Student: The target is a type II toxin-antitoxin system HicA family toxin from Chloroflexota, with this sequence: MSRLPLCSSAEIVRALQRAGFRKAHSSGSHQTMEKQIGGRTITTVVPLGKREVPRGTLRGILRLAEMSQVEFRKHLRS

The starting nanobody is: QVQLQESGGGLVQAGSSLRLACAATGSISSMNLMGWYRQAPGKQRGMVAIILNPGFATYADSVKGRFTISRDNAKNTVYLQMNSLKPEDTATYYCHAERFLDEDSDKDVEYYWGQGTQVTVSS

Backbone model:
């Protein structure tokens, strides 16, 4: 089992974009990310401006994105 | 063992507001995710609103702009403020929580559900 890497806000946003998410509403503190799958929208939120997002927070972001850690790692490296 | 108890449901007319509360029998500060799901007769249980620790929230498209989730760690309670209710919002509303036991695993999760509270919106 590989440990989730420590990722910046920007790296997480980029990985989500590679997975088909698009930026939606943004505030100064967070970025909403959305992906359309068939007739529904999947939504997650990424805290902005973090050089290092805590792993527990990243896991929650991925849970809402309906994305496994394996899938996320693929998009980090591509 | 954490138990979740919903309250605040009822029968209201369209356009009304309700506030649901979910009281926990332990600290909710350890929960990575808390939220509300709903299920109408003959439908699958669906997400309504989820709030992450440290406080970011997401909503189903059908409730954006009308519903607001919040958490009060001091009271061990999560709220759902429901405004501009529509007949389509009629459902049993369930409180939900998840605790991640291992940050590096997708599978080490404790799941918690309340027993549900009925919300009925008449036209």
């Amino acid at each position: 089992m590989s440990r989730l890497p420590l990722c910046s806000s920007a790296e997480i946003v980029r990985a989500l974009q590679r997975a088909g998410f698009r930026k939606a509403h943004s505030s100064g503190s967070h970025q909403t990310m959305e992906k359309q799958i068939g007739g529904r929208t999947i939504t997650t939120v990424v805290p902005l401006g973090k050089r290092e997002v805590p792993r527990g927070t990243l896991r929650g972001i991925l849970r809402l994105a309906e994305m496994s850690q394996v899938e996320f790692r693929k998009h980090l490296r591509s | 063992q954490v138990q979740l108890q919903e309250s605040g449901g009822g029968l209201v007319q369209a356009g009304s507001s309700l506030r649901l509360a979910c009281a926990a029998t332990g600290s909710i500060s350890s929960m990575n995710l808390m939220g509300w799901y709903r299920q109408a007769p003959g439908k699958q249980r669906g997400m309504v609103a989820i709030i992450l620790n440290p406080g970011f929230a997401t909503y189903a498209d059908s409730v954006k702009g009308r519903f607001t989730i919040s958490r009060d760690n001091a009271k061990n309670t999560v709220y759902l403020q429901m405004n501009s209710l529509k007949p389509e919002d009629t459902a049993t509303y369930y409180c939900h929580a998840e605790r991640f036991l291992d940050e590096d695993s997708d599978k080490d999760v404790e799941y918690y559900w309340g027993q549900g509270t009925q919300v009925t919106v008449s036209s």

Tutor: Every structure and effect here is predicted, and none rests on measured binding.

Student: Would I regret ordering Y111E, as far as binding goes?

Tutor: Not really; predicted binding is about unchanged. Binder position 111, numbering straight along the chain, lies in CDR3 and makes no lasting target contact as Tyr or Glu. Elsewhere, the binder trades Tyr37's hydrogen bond to target Arg63 for one from Asp108's backbone to target Arg59. The starting design remains the incumbent.

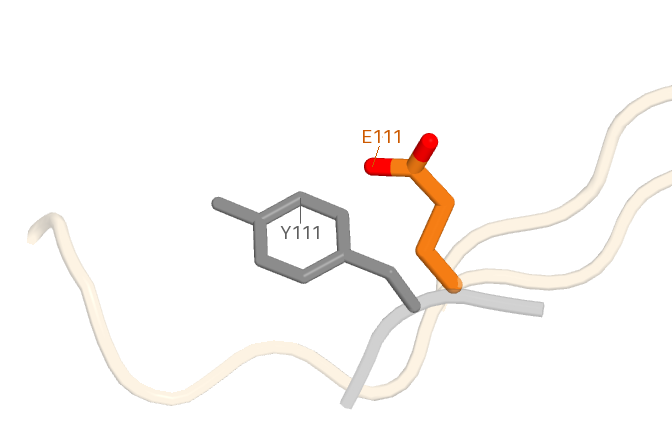
Y111E, with no target residue near enough to draw; close-ups show old side chains in gray, new ones in orange and target residues in blue. Only one of the repeated predictions is pictured each time, with dashes for its possible hydrogen bonds; a bond that most other predictions lack is treated as absent in the text.

Student: Any binding benefit from T58V with D104N?

Tutor: Yes, a predicted benefit, and this variant becomes the incumbent. In CDR2, Thr58 touches only target Leu64, while Val also reaches Thr43, Thr44 and Val45. Replacing a hydroxyl with a methyl plausibly suits that partly hydrophobic strand surface. In CDR3, Asn104 gives up Asp's salt bridge with target Arg3 but stays against it, keeps the hydrogen bond to Leu4's backbone and adds a backbone bond to Gln69. Neither change can take sole credit.

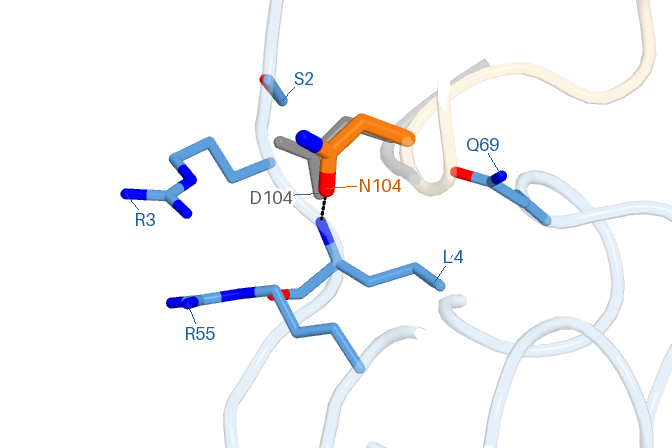
D104N with target Ser2, Arg3, Leu4, Arg55 and Gln69.

Student: How does the F100D and N104Y variant stack up against the incumbent?

Tutor: Far behind it in predicted binding. The binder's Phe100, in CDR3, lies across Arg59, Gly60 and Arg63 of a target helix. Asp forms a salt bridge with Arg59 but leaves the other two. Tyr104 hydrogen-bonds to target Arg3 while losing the bonds to Leu4 and Gln69. The new charge pair apparently cannot cover the combined losses.

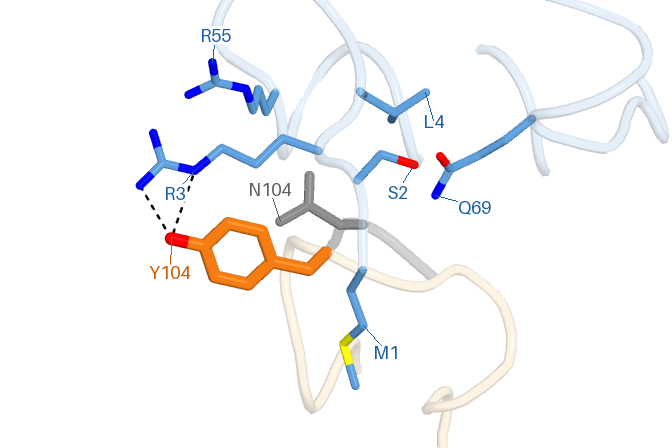
N104Y with target Ser2, Arg3, Leu4, Arg55 and Gln69.

Student: Could you help me understand how F56V with D106E affects recognition of the target?

Tutor: Predicted recognition suffers. In CDR2, Phe56 rests against target His30, Val45 and Pro47, and the smaller Val falls short of Pro47. In CDR3, Glu106 keeps Asp's contacts with target Ser68 and Gln69 but loses a backbone hydrogen bond to Arg59. Either change could be responsible.

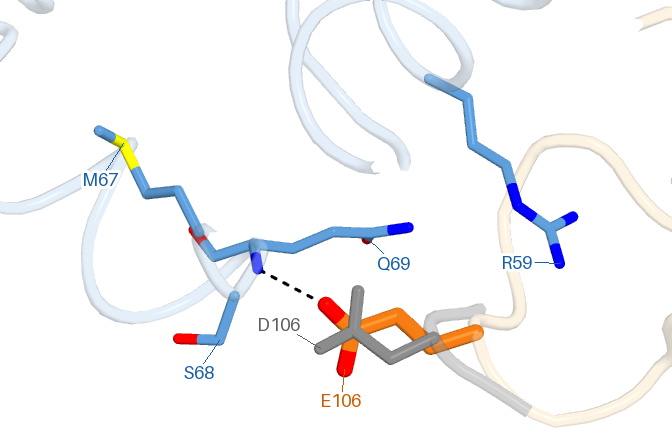
D106E with target Arg59, Met67, Ser68 and Gln69.

Student: Is F100Y alone a change I'd regret?

Tutor: Probably; predicted binding gets worse. Tyr still meets target Arg59 and Arg63 but loses Gly60. Glycine leaves a flat stretch of helix for a ring to lie on, and I infer that the added hydroxyl disturbs that fit.

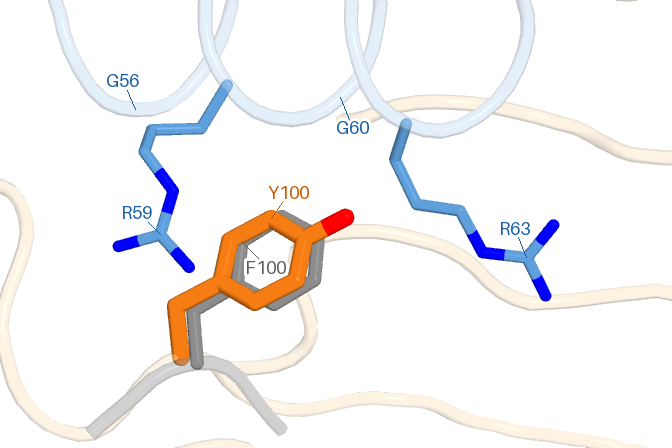
F100Y with target Gly56, Arg59, Gly60 and Arg63.

Student: Does binding gain anything from F56N with S105D?

Tutor: Nothing; the pair is a large predicted liability. Asn56 hydrogen-bonds to the backbone of target Val45 but misses Pro47. In CDR3, Ser105 has a backbone bond to target Arg59, whereas Asp only grazes Arg59 and Gln69. Its binder neighbours Glu103, Asn104 and Asp106 lose contacts too, suggesting that the loop sits less well.

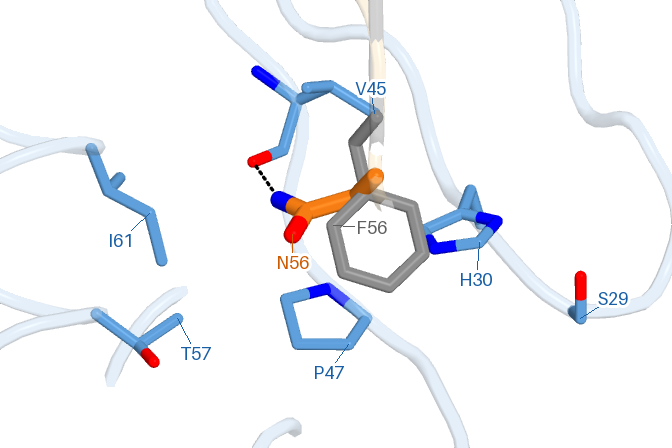
F56N with target His30, Val45, Pro47, Thr57 and Ile61.

Student: Where does E103D stand against the incumbent?

Tutor: Roughly level in the predictions, so the incumbent stays. The shorter Asp loses contact with target Gly56, including a hydrogen bond, but still leans on Arg55 and keeps its backbone bond to Gln69. This CDR3 position seems to accept either acid.

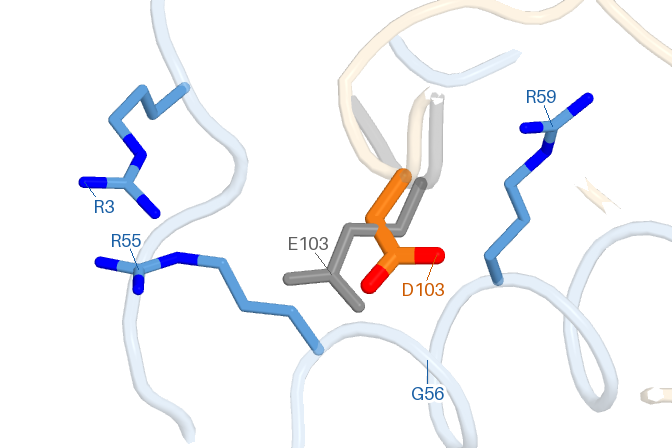
E103D with target Arg3, Arg55, Gly56 and Arg59.

Student: What do F100Y and N104D together do to recognition?

Tutor: It is predicted to suffer. This time Tyr100 keeps target Gly60 but loses Arg63. Asp104 regains the salt bridge with target Arg3 and drops the bonds to Leu4 and Gln69, while the binder's Glu103 loses its hold as well. Since F100Y is unfavorable alone, this says little about Asp104.

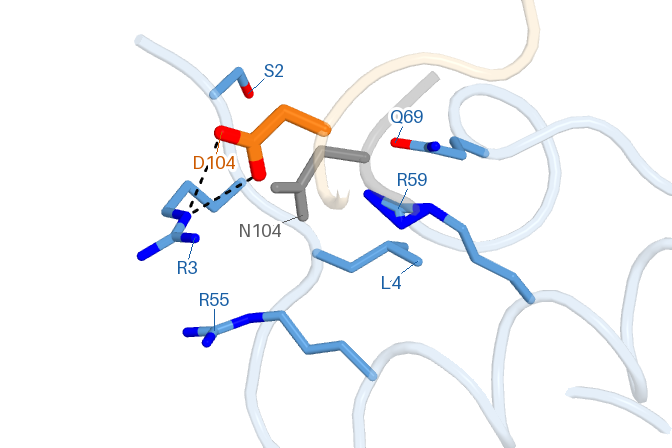
N104D with target Arg3, Leu4, Arg55, Arg59 and Gln69.

Student: Would I be sorry to have ordered L52T with V58N?

Tutor: Very likely; predicted binding is far worse. In the incumbent, CDR2's Leu52 touches target Gly60 and Leu64, and Val58 bridges Leu64 and the neighbouring strand. The variant cannot be placed reliably on the target, so there are no new contacts to read. Making both residues polar probably undermines a hydrophobic patch.

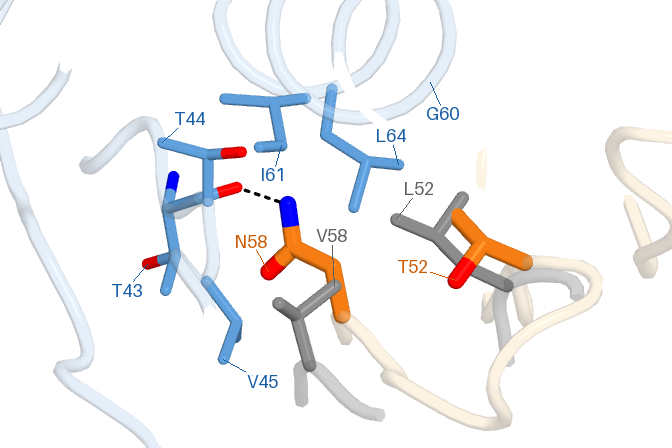
L52T and V58N with target Thr43, Thr44, Val45, Gly60, Ile61 and Leu64.

Student: Is there any benefit in L52D with E103D?

Tutor: None; they are a severe predicted liability, again with no trustworthy binding arrangement. E103D alone is about neutral, so suspicion falls on Asp52. It would put a charge where Leu meets target Gly60 and Leu64, and burying an unpaired charge is costly.

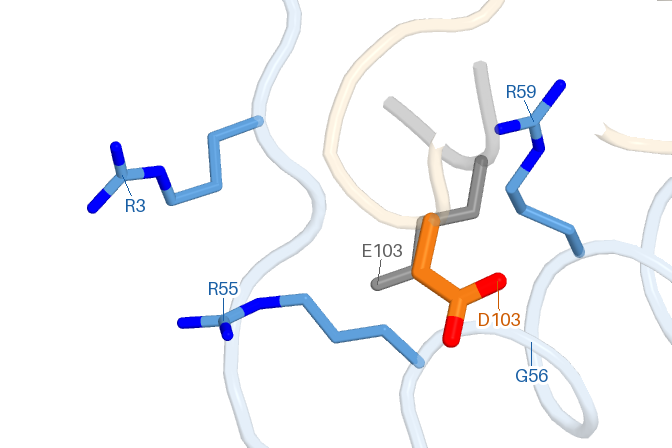
E103D with target Arg3, Arg55, Gly56 and Arg59.

Student: How does E98M compare with the incumbent?

Tutor: It falls far behind in predicted binding. Glu98, in CDR3, forms a salt bridge with target Arg63. Neutral Met cannot, and touches Leu64 instead. The whole binder shifts: its Leu33 and Tyr37 lose target Arg63, and its Ile50 loses Leu64, although its Tyr111 picks up Arg63. The salt bridge seems to anchor the binder's orientation.

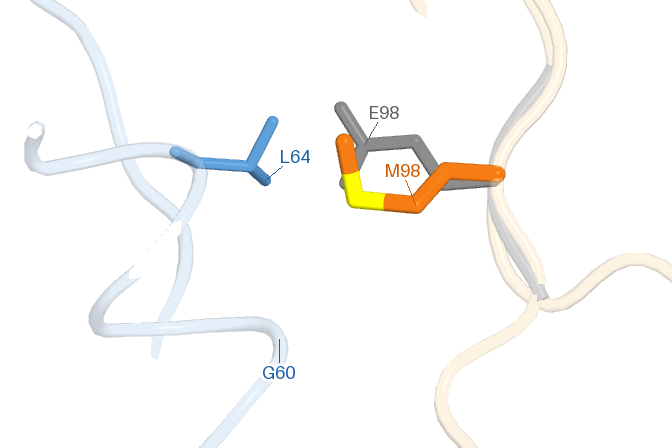
E98M, with the old binder laid onto the new pose, beside target Gly60 and Leu64.

Student: Can you explain the effect of F56L on recognition?

Tutor: Predicted recognition improves, making this the new incumbent. Leu keeps Phe's contacts with target His30, Val45 and Pro47, and the binder's Pro54 now settles against target Thr57. Perhaps Leu is long enough to span the patch while leaving CDR2 room to sit closer.

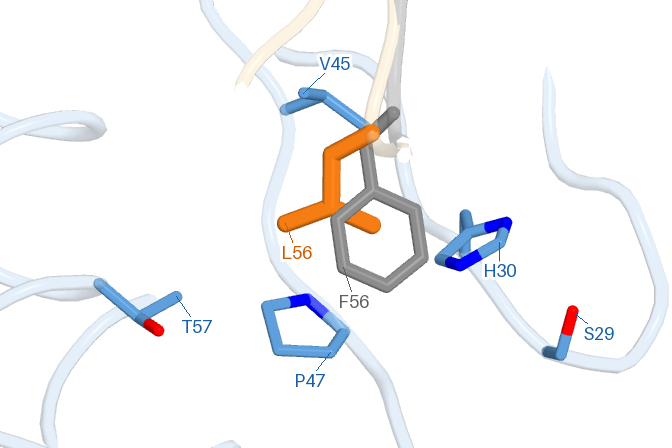
F56L with target Ser29, His30, Val45, Pro47 and Thr57.

Student: Would ordering F100N be a cause for regret?

Tutor: Probably; binding is expected to weaken. Asn keeps only target Arg59, leaving Gly60 and Arg63. With no second change involved, this supports the idea that the position needs a broad nonpolar face.

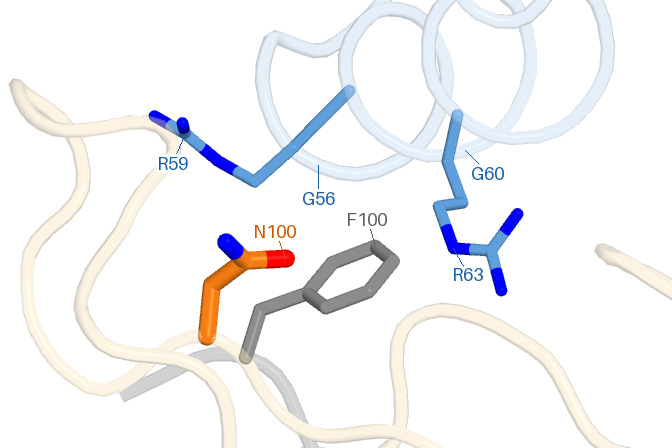
F100N with target Gly56, Arg59, Gly60 and Arg63.

Student: Any benefit from L56F with N104D?

Tutor: No, these reversions are a predicted liability. Phe56 keeps Leu's partners and touches target Thr57 itself, but the binder's Pro54 loses that contact. Asp104 forms salt bridges with target Arg3 and Arg55 while losing the bond to Leu4. The added charge pairs do not rescue the variant, though Phe56 alone might explain the decline.

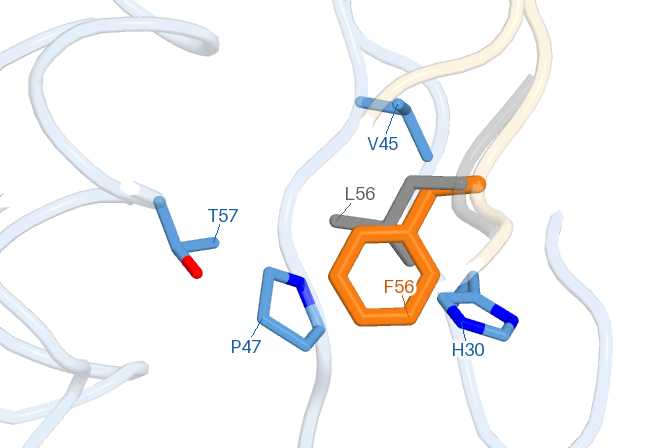
L56F with target His30, Val45, Pro47 and Thr57.

Student: How does the variant with F100K and S105N measure up?

Tutor: It trails the incumbent in predicted binding. Lys100 retains only target Arg59 and brings a positive charge to an arginine-rich helix. Asn105 loses Ser's backbone bond to Arg59 and finds no stable partner. Both could contribute.

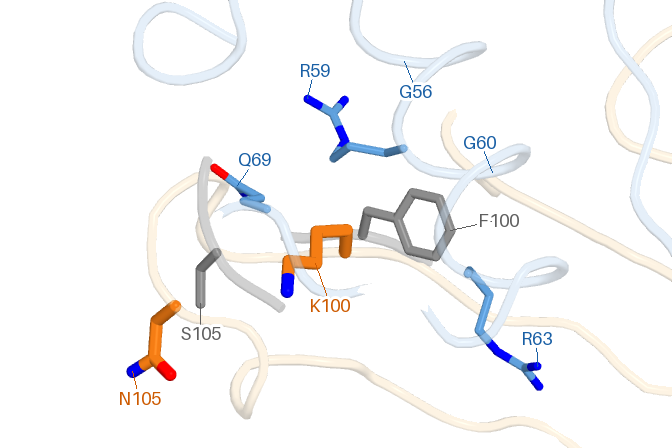
F100K and S105N with target Gly56, Arg59, Gly60, Arg63 and Gln69.

Student: I wonder how L56F with A57I affects recognition.

Tutor: It worsens in the predictions. Phe56 touches target Thr57 but loses Val45. Next door in CDR2, Ala57 just brushes Val45, and the bulkier Ile makes no lasting contact. The binder's Pro54 and Val58 also lose target Thr57 and Leu64, respectively, so the loop may be displaced.

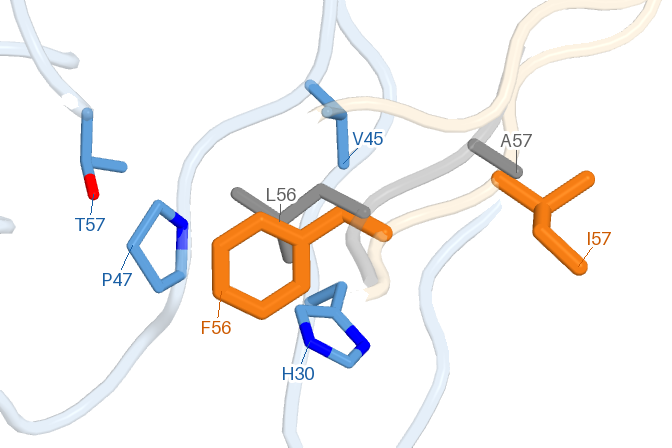
L56F and A57I with target His30, Val45, Pro47 and Thr57.

Student: Would I regret L56I with D102T?

Tutor: Very likely; predicted binding gets much worse. Ile56, branched nearer the backbone than Leu, keeps target His30 and Val45 but misses Pro47. In CDR3, Asp102 has no lasting target contact, and Thr gains a backbone bond to Arg59, though it removes a negative charge near a basic surface. The contacts do not explain so large a drop.

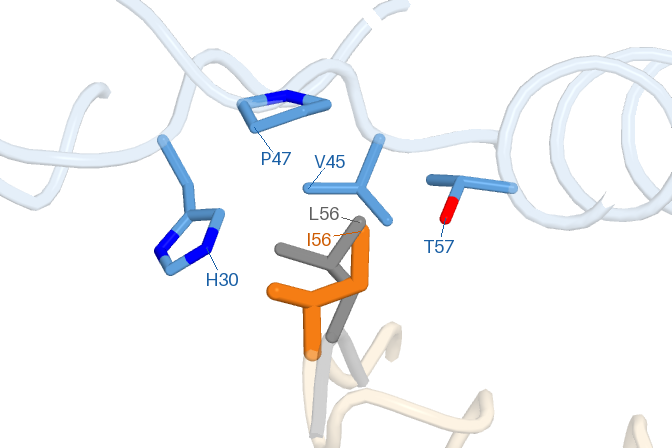
L56I with target His30, Val45, Pro47 and Thr57.

Student: Which design comes out best overall?

Tutor: The one carrying F56L, T58V and D104N. Its predicted binding is far better than the starting design's, and its interface is modelled with confidence. Its sequence is: QVQLQESGGGLVQAGSSLRLACAATGSISSMNLMGWYRQAPGKQRGMVAIILNPGLAVYADSVKGRFTISRDNAKNTVYLQMNSLKPEDTATYYCHAERFLDENSDKDVEYYWGQGTQVTVSS

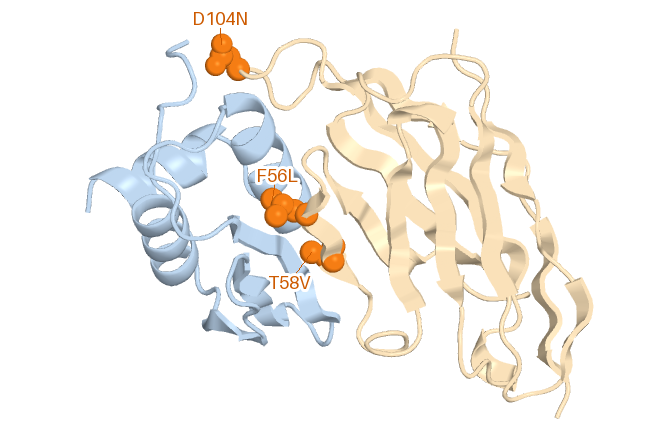
The whole final complex, with the target in pale blue, the binder in pale orange and side chains that differ from the start as orange spheres.

Student: So what does this target want from a binder?

Tutor: The predictions favor a close fit to the target helix running through Arg59, Gly60, Arg63 and Leu64. On the binder, that means Glu98 pairing with Arg63, supported by Leu33 and Tyr37, and Phe100 lying across the helix. Even Tyr does worse there.

In CDR2 they favor hydrophobic side chains: Ile50 and Leu52 against target Leu64, Val58 linking it to the strand, and Leu56 reaching His30, Val45 and Pro47. Leu beats Phe at 56, and variants with Val, Ile or Asn all miss Pro47 and do worse, although each carries a second change.

Further along CDR3, the favored design is polar: Glu103 beside target Arg55, where Asp is also tolerated, Asn104 at Arg3 and Leu4, Ser105 at Arg59, and Asp106 at Ser68 and Gln69. The evidence for the last three comes only from paired changes.

The predictions argue against removing the charge at binder position 98, making the hydrophobic CDR2 contacts polar, or giving up the ring at 100 for a salt bridge, however inviting the target's arginines look.